# Reshaping a nanobody against a Curtobacterium LppA-like lipoprotein

The surface this nanobody covers is a stretch of beta strands and their flanking loops, where hydrophobic side chains lie among polar and charged ones. It belongs to an LppA-like lipoprotein from Curtobacterium. All structures and binding changes described here are computed, not measured.

Target sequence: MTPEEAQRDALTLLDQTTASADLDWSSPGEPVSKECPKGVRYQYMVHAPVTSKQAELADSLSEFWRSRGLEVERSQQDFGSKYGRVYGATAKADGNAGAAFEITNGNALVSVNSQCVAGSPDDE

Starting nanobody (VHH): DVQLVESGGGLVQPGGSLRLSCAASESTSIFDNPAWYRQGPGEQRELVAVIFYFGVIYYADSVKGRFTISRDNAKNMVYLLMSNLRPEDTAVYYCNRLFQKPWGQGTQVTVSS

The predicted pose of the binder on its target:
């Protein structure tokens, strides 16, 4: 798998993830390149405002990732009345690829990591 | 993947101050929601402070008004300034991203007369 193919696969999962939730998602920018054992991995991140039903959104995103065959681990913590309950999850796929979300009382954040591929952060 | 190195702990008297530091091996996304946790003897690890993605800061009630979390993105550093320390603040302190693994070695803070 080439660096370009890895980036395309990550963006496809991200696009499918955001399409599963009707929110005002930001555009993904340039990826963050990360070193990994085989060479390089790419991370994309988007966010959207969330005004209500954060638990339902967390359930919906988790169910979508599970329907795609990802192994999902959920976490959450109550940060009191000012910040509310914050929901997190990670979803794992083969080859170090995966996704994560964080949902607060005002914001949803989704990131996707590509598979680790041969190359370096500067050589696409 | 990411290495986190905590430092700045030590032995201090009640009412004293310490500044903990956290260095990450990679910049940017690893510090989305930087957080400090602590684990006292025989206790479970608990969240002390976190900077949320948009800059909103949370503190546990037990440390509110005494501890200050901050970060320096240019230096890829996260800090915890602890003031008016009490014996119950004795713990190993860890930095991480909220809800993330793995953990570093931590830095020991001991508050004792």
């Amino acid at each position: 798998m080439t660096p370009e193919e890895a980036q395309r696969d990550a963006l496809t999962l991200l696009d499918q993830t955001t399409a599963s939730a009707d929110l005002d998602w930001s555009s993904p920018g340039e990826p963050v390149s990360k070193e990994c054992p085989k060479g390089v991995r790419y991370q994309y991140m988007v966010h959207a405002p969330v005004t209500s039903k954060q638990a339902e959104l967390a359930d919906s995103l988790s169910e979508f990732w599970r329907s795609r065959g990802l192994e999902v681990e959920r976490s959450q913590q109550d940060f009191g009345s000012k910040y509310g309950r914050v929901y997190g999850a990670t979803a794992k796929a083969d080859g170090n690829a995966g996704a994560a979300f964080e949902i607060t009382n005002g914001n949803a954040l989704v990131s996707v990591n590509s598979q680790c591929v041969a190359g370096s952060p500067d050589d696409e | 993947d990411v290495q986190l190195v905590e430092s700045g702990g030590g032995l201090v008297q009640p009412g004293g101050s310490l500044r903990l530091s956290c260095a990450a091996s990679e910049s940017t996304s690893i510090f989305d929601n930087p957080a400090w946790y602590r684990q006292g003897p025989g206790e479970q690890r608990e969240l002390v402070a976190v900077i949320f993605y948009f800059g909103v800061i949370y503190y546990a009630d037990s440390v509110k008004g005494r501890f200050t979390i901050s970060r320096d993105n240019a230096k890829n550093m996260v800090y915890l300034l602890m003031s008016n320390l009490r014996p119950e603040d004795t713990a190993v302190y860890y930095c991480n991203r909220l809800f993330q693994k793995p953990w570093g070695q931590g830095t020991q803070v001991t508050v004792s007369s």

Numbering runs sequentially along each chain, not by an antibody scheme. At the start, the binder's CDR2 rests against target Phe79, Tyr83, Met45 and their neighbours, CDR1 hydrogen-bonds to target Gln43 and Glu102, and CDR3 lays Phe99 across the strands. Each design adds binder mutations to the running best. They come in groups, so individual contributions can only be inferred.

## N33S + V56R

Next to the starting nanobody, the N33S + V56R variant is predicted to bind better, and it becomes the running best. In CDR1, Ser33 keeps the hydrogen bond Asn33 made to target Glu102. In CDR2, Arg56 lies against target Tyr83 as valine did, but adds a hydrogen bond to Thr104. Arginine's long stem and polar tip plausibly suit an aromatic ring with polar neighbours.

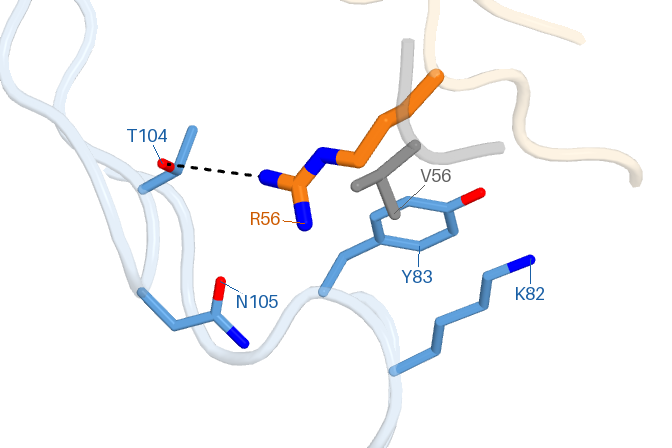
V56R beside target Lys82, Tyr83, Thr104 and Asn105, with the old side chain gray, the new one orange and target residues blue. Each close-up shows one of several predicted models, with close polar atoms joined by dashes; some don't hold up in repeat predictions, and the text doesn't count them.

## S33W + F54W + Y58V

In our computations, S33W + F54W + Y58V is predicted to weaken binding greatly. No reliable pose emerges, so only the old contacts offer clues. Binder Ser33 bonded to target Glu102, Phe54 touched His47 and Asn107, and Tyr58 met Phe79 and Tyr83. The tryptophans may crowd the interface, while valine may be too short to replace tyrosine.

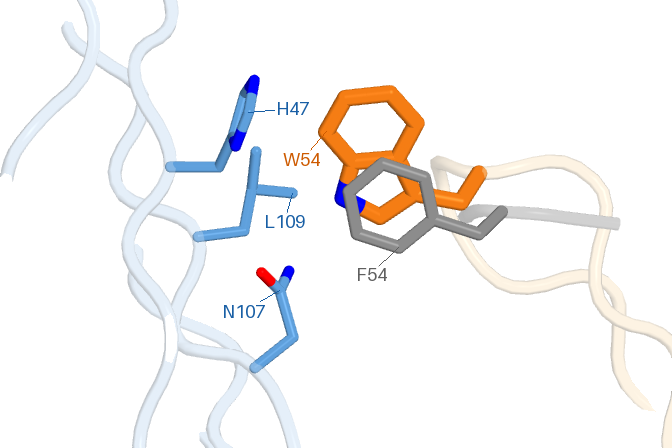
F54W with target His47, Asn107 and Leu109.

## F52Y + R56Q + Y58V

With F52Y + R56Q + Y58V, the binder is expected to hold the target far more loosely, again without a dependable pose. All three CDR2 residues previously touched target Tyr83, and Phe52 also met Phe79 and Val86. Adding a hydroxyl to this hydrophobic cluster while shortening two other side chains may undo it.

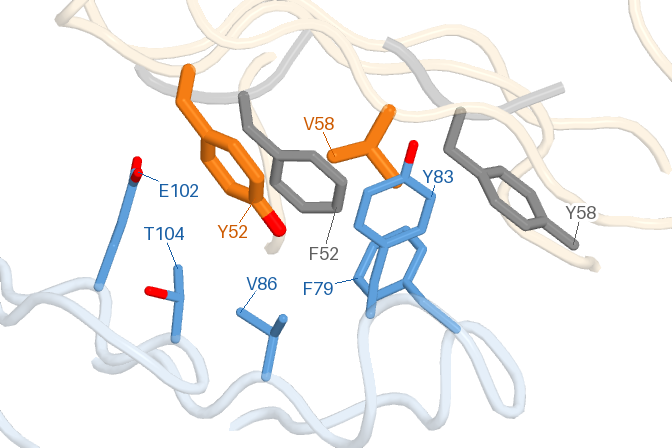
F52Y and Y58V near target Phe79, Tyr83, Val86, Glu102 and Thr104.

## F54Y + F99D

Our model suggests that F54Y + F99D severely hinders recognition, leaving the binder's placement uncertain. Binder Phe54 sat against target His47 and Asn107, while Phe99 covered Ser75, Gln76, Gln77, Val86 and Gly88. Aspartate is the likelier culprit, since it puts a small charged group where a broad ring lay.

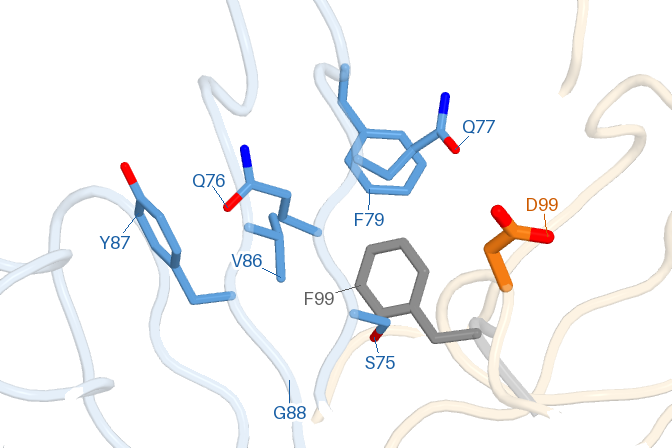
F99D amid target Ser75, Gln76, Gln77, Phe79, Val86, Tyr87 and Gly88.

## D32Y + Y53F

Next to the running best, D32Y + Y53F is predicted to bind better, and both mutations are kept. Binder Asp32 had no lasting contact, whereas Tyr32 reaches target Met45 and Leu109. Binder Phe53 retains its predecessor's contacts with that same pair and adds His47. Removing a charge and a hydroxyl probably suits this hydrophobic patch.

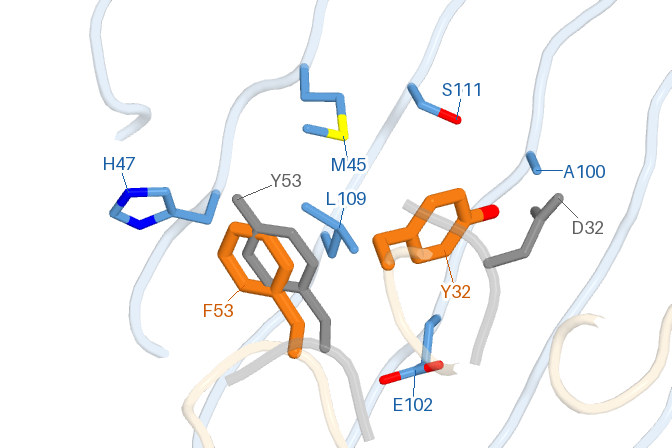
Y53F and D32Y near target Met45, His47, Glu102 and Leu109.

## I30W + F99L

I30W + F99L is computed to weaken binding. Binder Trp30 loses the contacts isoleucine made with target Val32 and Lys34, and binder Tyr32 leaves Met45. Leu99 still covers the phenylalanine's site and adds a backbone hydrogen bond to target Ser75. With further gains elsewhere, including a salt bridge from binder Glu26 to target Arg41, the contacts do not clearly explain the decline.

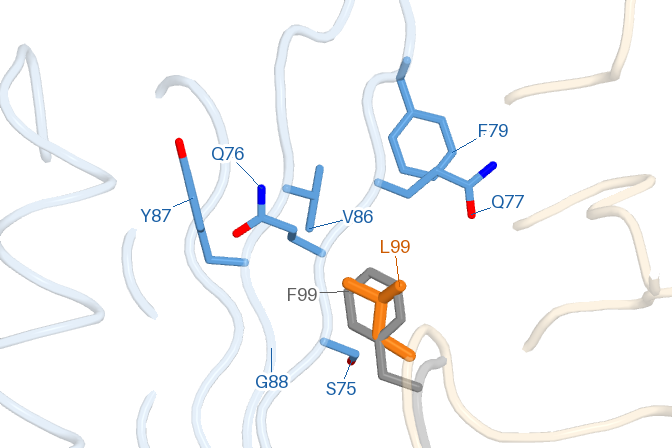
F99L amid target Ser75, Gln76, Gln77, Val86, Tyr87 and Gly88.

## S27E + F52K

Carrying S27E + F52K, the binder is expected to attach far more loosely, and no trustworthy pose is found. Binder Ser27 only grazed target Lys34, but Phe52 nestled among Phe79, Tyr83 and Val86. Burying lysine's charge there is probably the larger cost.

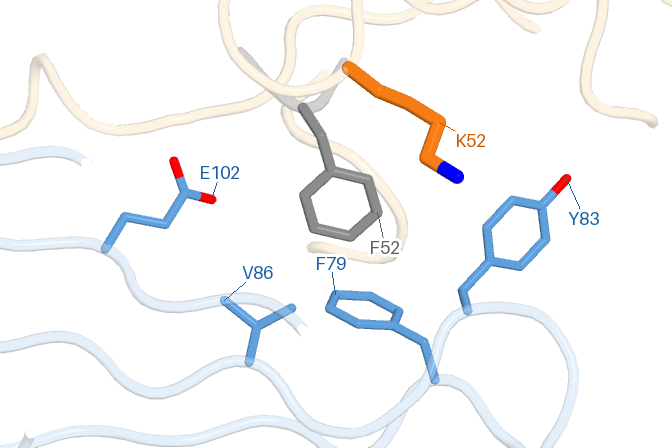
F52K facing target Phe79, Tyr83, Val86 and Glu102.

## F99V + K101H

Our model suggests that F99V + K101H strongly hinders recognition. In CDR3, Val99 reaches only target Gly88 and Ala89, abandoning most of the ring's footprint. His101 loses the salt bridge that lysine made to target Glu73, and the pose shifts. Both shorter side chains seem to lack the necessary reach, and histidine is also mostly uncharged.

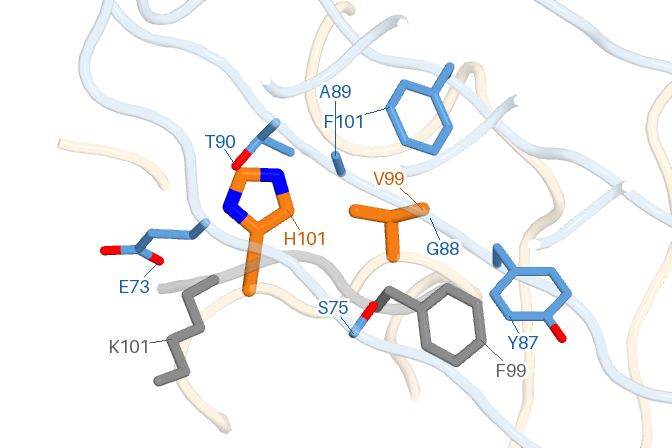
F99V and K101H near target Glu73, Ser75, Gly88 and Ala89.

## I30S + F54D

Next to the running best, I30S + F54D is predicted to bind better, and it takes over. Yet binder Ser30 gives up isoleucine's contacts with target Val32 and Lys34, and Asp54 merely brushes Asn107, where phenylalanine met both that residue and His47. The contacts do not explain the gain, though they suggest neither hydrophobic side chain is essential.

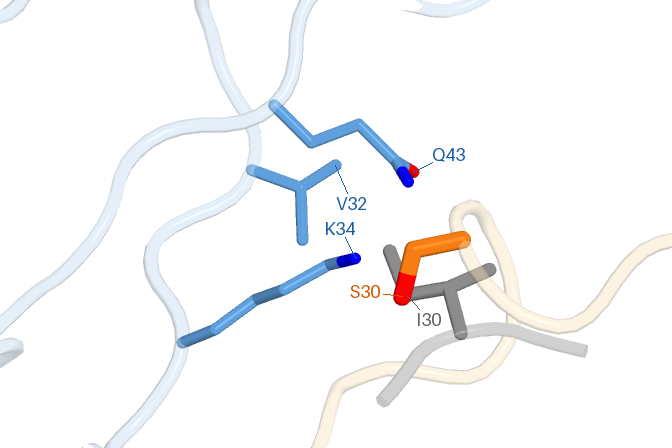
I30S near target Val32, Lys34 and Gln43.

## S30N + F52L + F99G

Our computations predict that S30N + F52L + F99G weakens binding. Binder Leu52 keeps target Phe79 but loses Tyr83 and Val86, Gly99 makes no stable contact, and Asn30 only skims the surface. The pose shifts, breaking the salt bridge from binder Lys101 to target Glu73. New CDR1 hydrogen bonds apparently cannot make up for these losses.

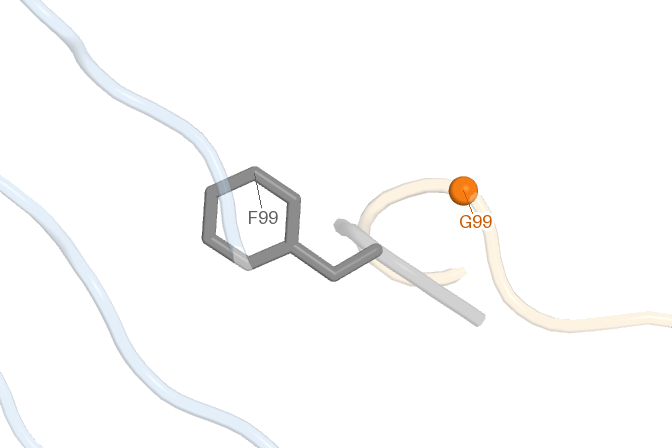
F99G, with the old binder laid onto the new pose and no target residue close enough to draw.

## S30A + R56W + R97T

With S30A + R56W + R97T, the binder is expected to bind about as before, so the running best stays. Binder Trp56 still meets target Tyr83 but loses arginine's hydrogen bonds, by now to Asn105 and the Lys82 backbone. Thr97 removes a CDR3 positive charge near target Lys34, and Ala30, like serine, stays clear. Relieved repulsion may offset the lost bonds.

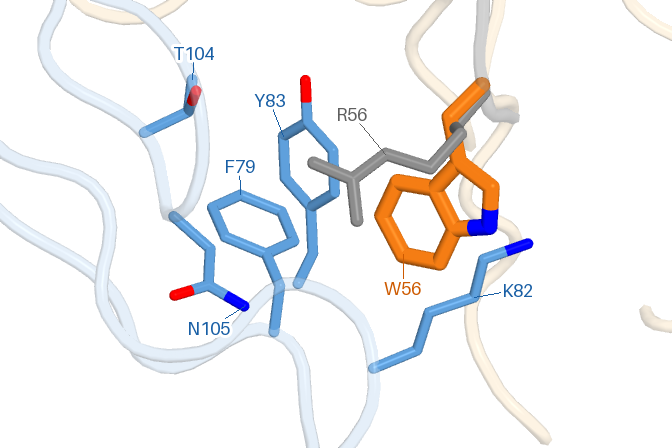
R56W beside target Phe79, Lys82, Tyr83, Thr104 and Asn105.

## S27D + S30G + Y32W

Our model suggests that S27D + S30G + Y32W hardly affects recognition, and it is not kept. Binder Trp32 extends beyond target Met45 to Leu109 and Ser111, while positions 27 and 30 remain marginal. Binder Asp1 also gains a salt bridge to target Arg41. The extra contact brings no evident net benefit.

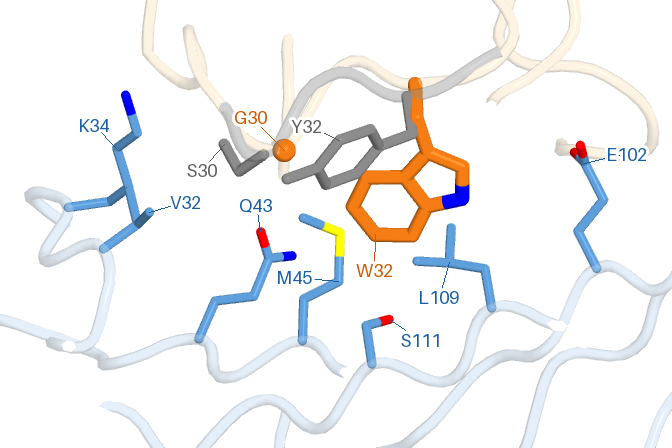
Y32W and S30G near target Gln43, Met45, Leu109 and Ser111.

## S29W + S30R

Next to the running best, S29W + S30R is predicted to bind about equally well and is set aside. Binder Arg30, unlike serine, lies against target Val32 and Met45. Trp29 just brushes Gln43, much as serine brushed Met45. This part of CDR1 appears to accommodate bulk without rewarding it.

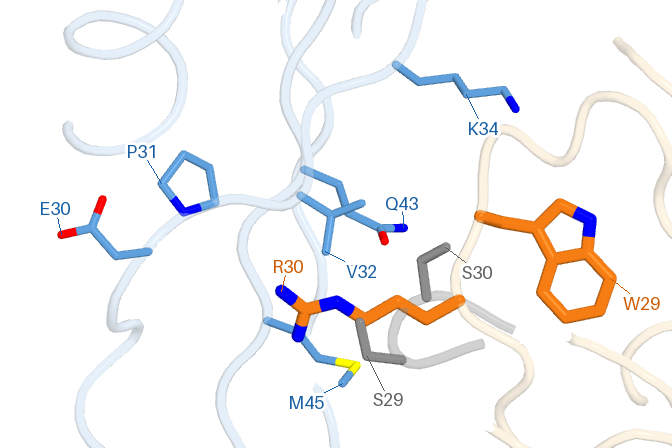
S30R and S29W near target Val32, Lys34, Gln43 and Met45.

## Y32D + L98F

Y32D + L98F is computed to weaken binding sharply. Restoring binder Asp32 removes the contact with target Met45 and returns a charge to the edge of a hydrophobic patch. In CDR3, Phe98 adds target Val86 to leucine's contact with Phe79, but neighbouring Phe99 loses Gln77. Either the charge or crowding in CDR3 could be responsible.

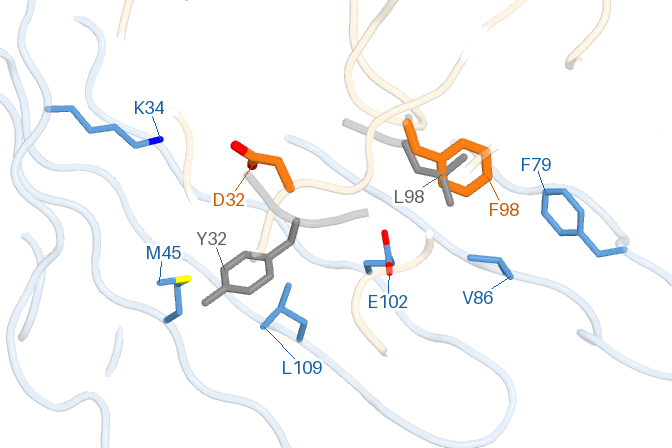
L98F and Y32D with target Met45, Phe79, Val86, Glu102 and Leu109.

## S30M + F52R

Given S30M + F52R, the binder is expected to grip far more loosely. Binder Met30 stays off the target, as serine did. Arg52 touches target Thr104 and bonds to the Tyr83 backbone, but gives up the packing against Phe79, Tyr83 and Val86. Binder Ile57 also loses its backbone bond to Tyr83. Polar contacts seem a poor substitute for the ring.

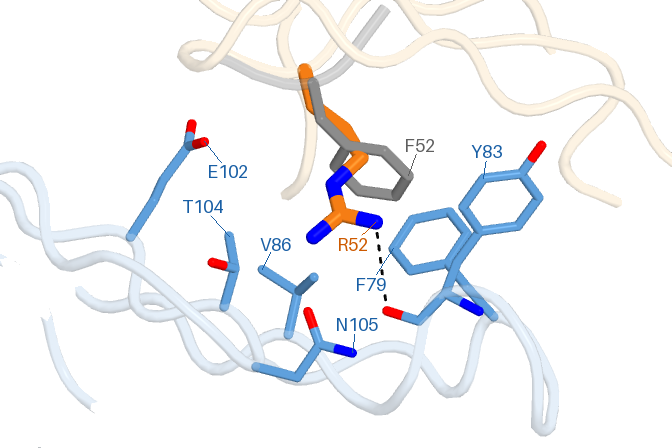
F52R among target Phe79, Tyr83, Val86 and Thr104.

## V50S + R56N

Our model suggests that V50S + R56N greatly hinders recognition. In CDR2, Ser50 grazes target Phe79 just as valine did. Asn56 remains against target Tyr83 but loses the bonds to Lys82 and Asn105. Those bonds are unlikely to be the whole explanation, because the Trp56 design lacked them too. Side-chain size, or valine's support of the loop, may also matter.

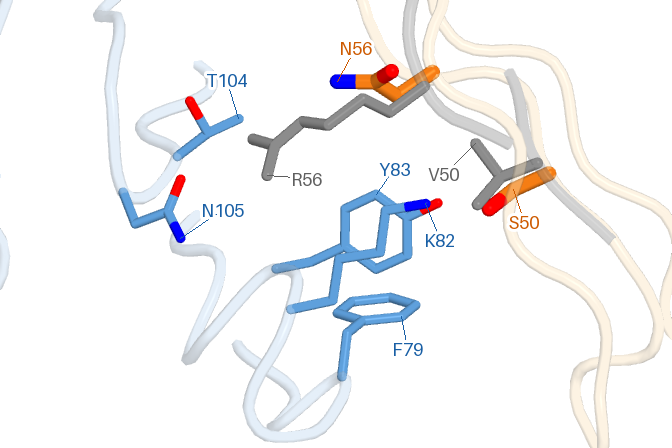
R56N and V50S near target Phe79, Lys82, Tyr83 and Asn105.

## T28I + F31G + Y32G

Next to the running best, T28I + F31G + Y32G is predicted to bind better and is carried forward. Binder Ile28, like threonine, makes no lasting contact. Gly31 lightly touches the target where phenylalanine did not, and Gly32 trades tyrosine's packing on Met45 for glancing contacts.

The gains lie nearby: binder Ser30 hydrogen-bonds to target Gln43, Ser33 adds a backbone bond to Glu102, and Glu26 meets Val32. The flexible glycines may let CDR1 settle closer to the strands.

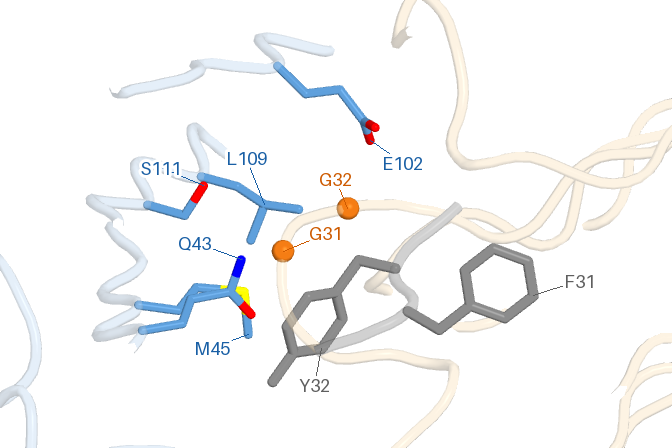
Y32G and F31G over target Gln43, Met45, Glu102, Leu109 and Ser111.

## G32K + Q100Y

Our computations predict that G32K + Q100Y weakens binding. Binder Lys32 hydrogen-bonds to target Ser111, but the contacts just gained by Glu26, Ser30 and Ser33 disappear, although Glu26 forms a salt bridge with target Lys34. In CDR3, Tyr100 loses glutamine's faint contacts with target Thr90 and Ala100. Lysine plausibly disturbs the close fit of CDR1.

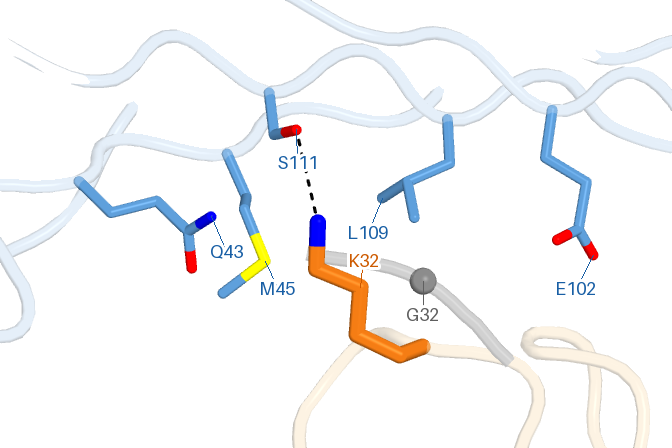
G32K near target Gln43, Met45, Glu102, Leu109 and Ser111.

## The final design

The overall best carries T28I + I30S + F31G + D32G + N33S + Y53F + F54D + V56R. It is predicted to bind far better than the starting nanobody, with a confidently modelled interface.

Final sequence: DVQLVESGGGLVQPGGSLRLSCAASESISSGGSPAWYRQGPGEQRELVAVIFFDGRIYYADSVKGRFTISRDNAKNMVYLLMSNLRPEDTAVYYCNRLFQKPWGQGTQVTVSS

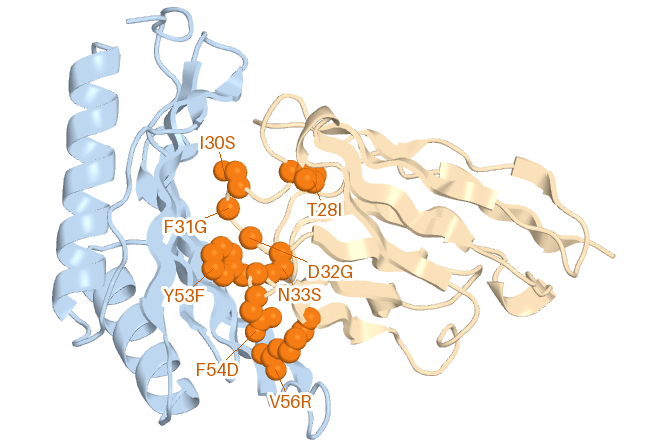
The whole final complex, with the target pale blue, the binder pale orange and side chains that differ from the start as orange spheres.

## What this target wants from a binder

The predictions favor a hydrophobic core around target Phe79, Tyr83 and Val86, supplied by binder Phe52, Tyr58, Leu47 and Leu98, with Phe99 spread over the adjacent strands. Every design that replaces Phe52, Tyr58 or Phe99 fares worse, though always alongside other mutations. Binder Phe53 suits the patch around target His47 and Leu109.

Around that core, the predictions favor a long side chain at binder position 56, with arginine both covering target Tyr83 and bonding to its neighbours, and Lys101 paired with target Glu73. In CDR1, the best arrangement has glycines at 31 and 32, with small hydrogen-bonding serines at 30 and 33 facing target Gln43 and Glu102.

They argue against charged or smaller residues at binder positions 52 and 99, and more tentatively against a charge at 32. Extra bulk at 29 and 30 brings no predicted benefit, and position 54 does not appear to need a ring.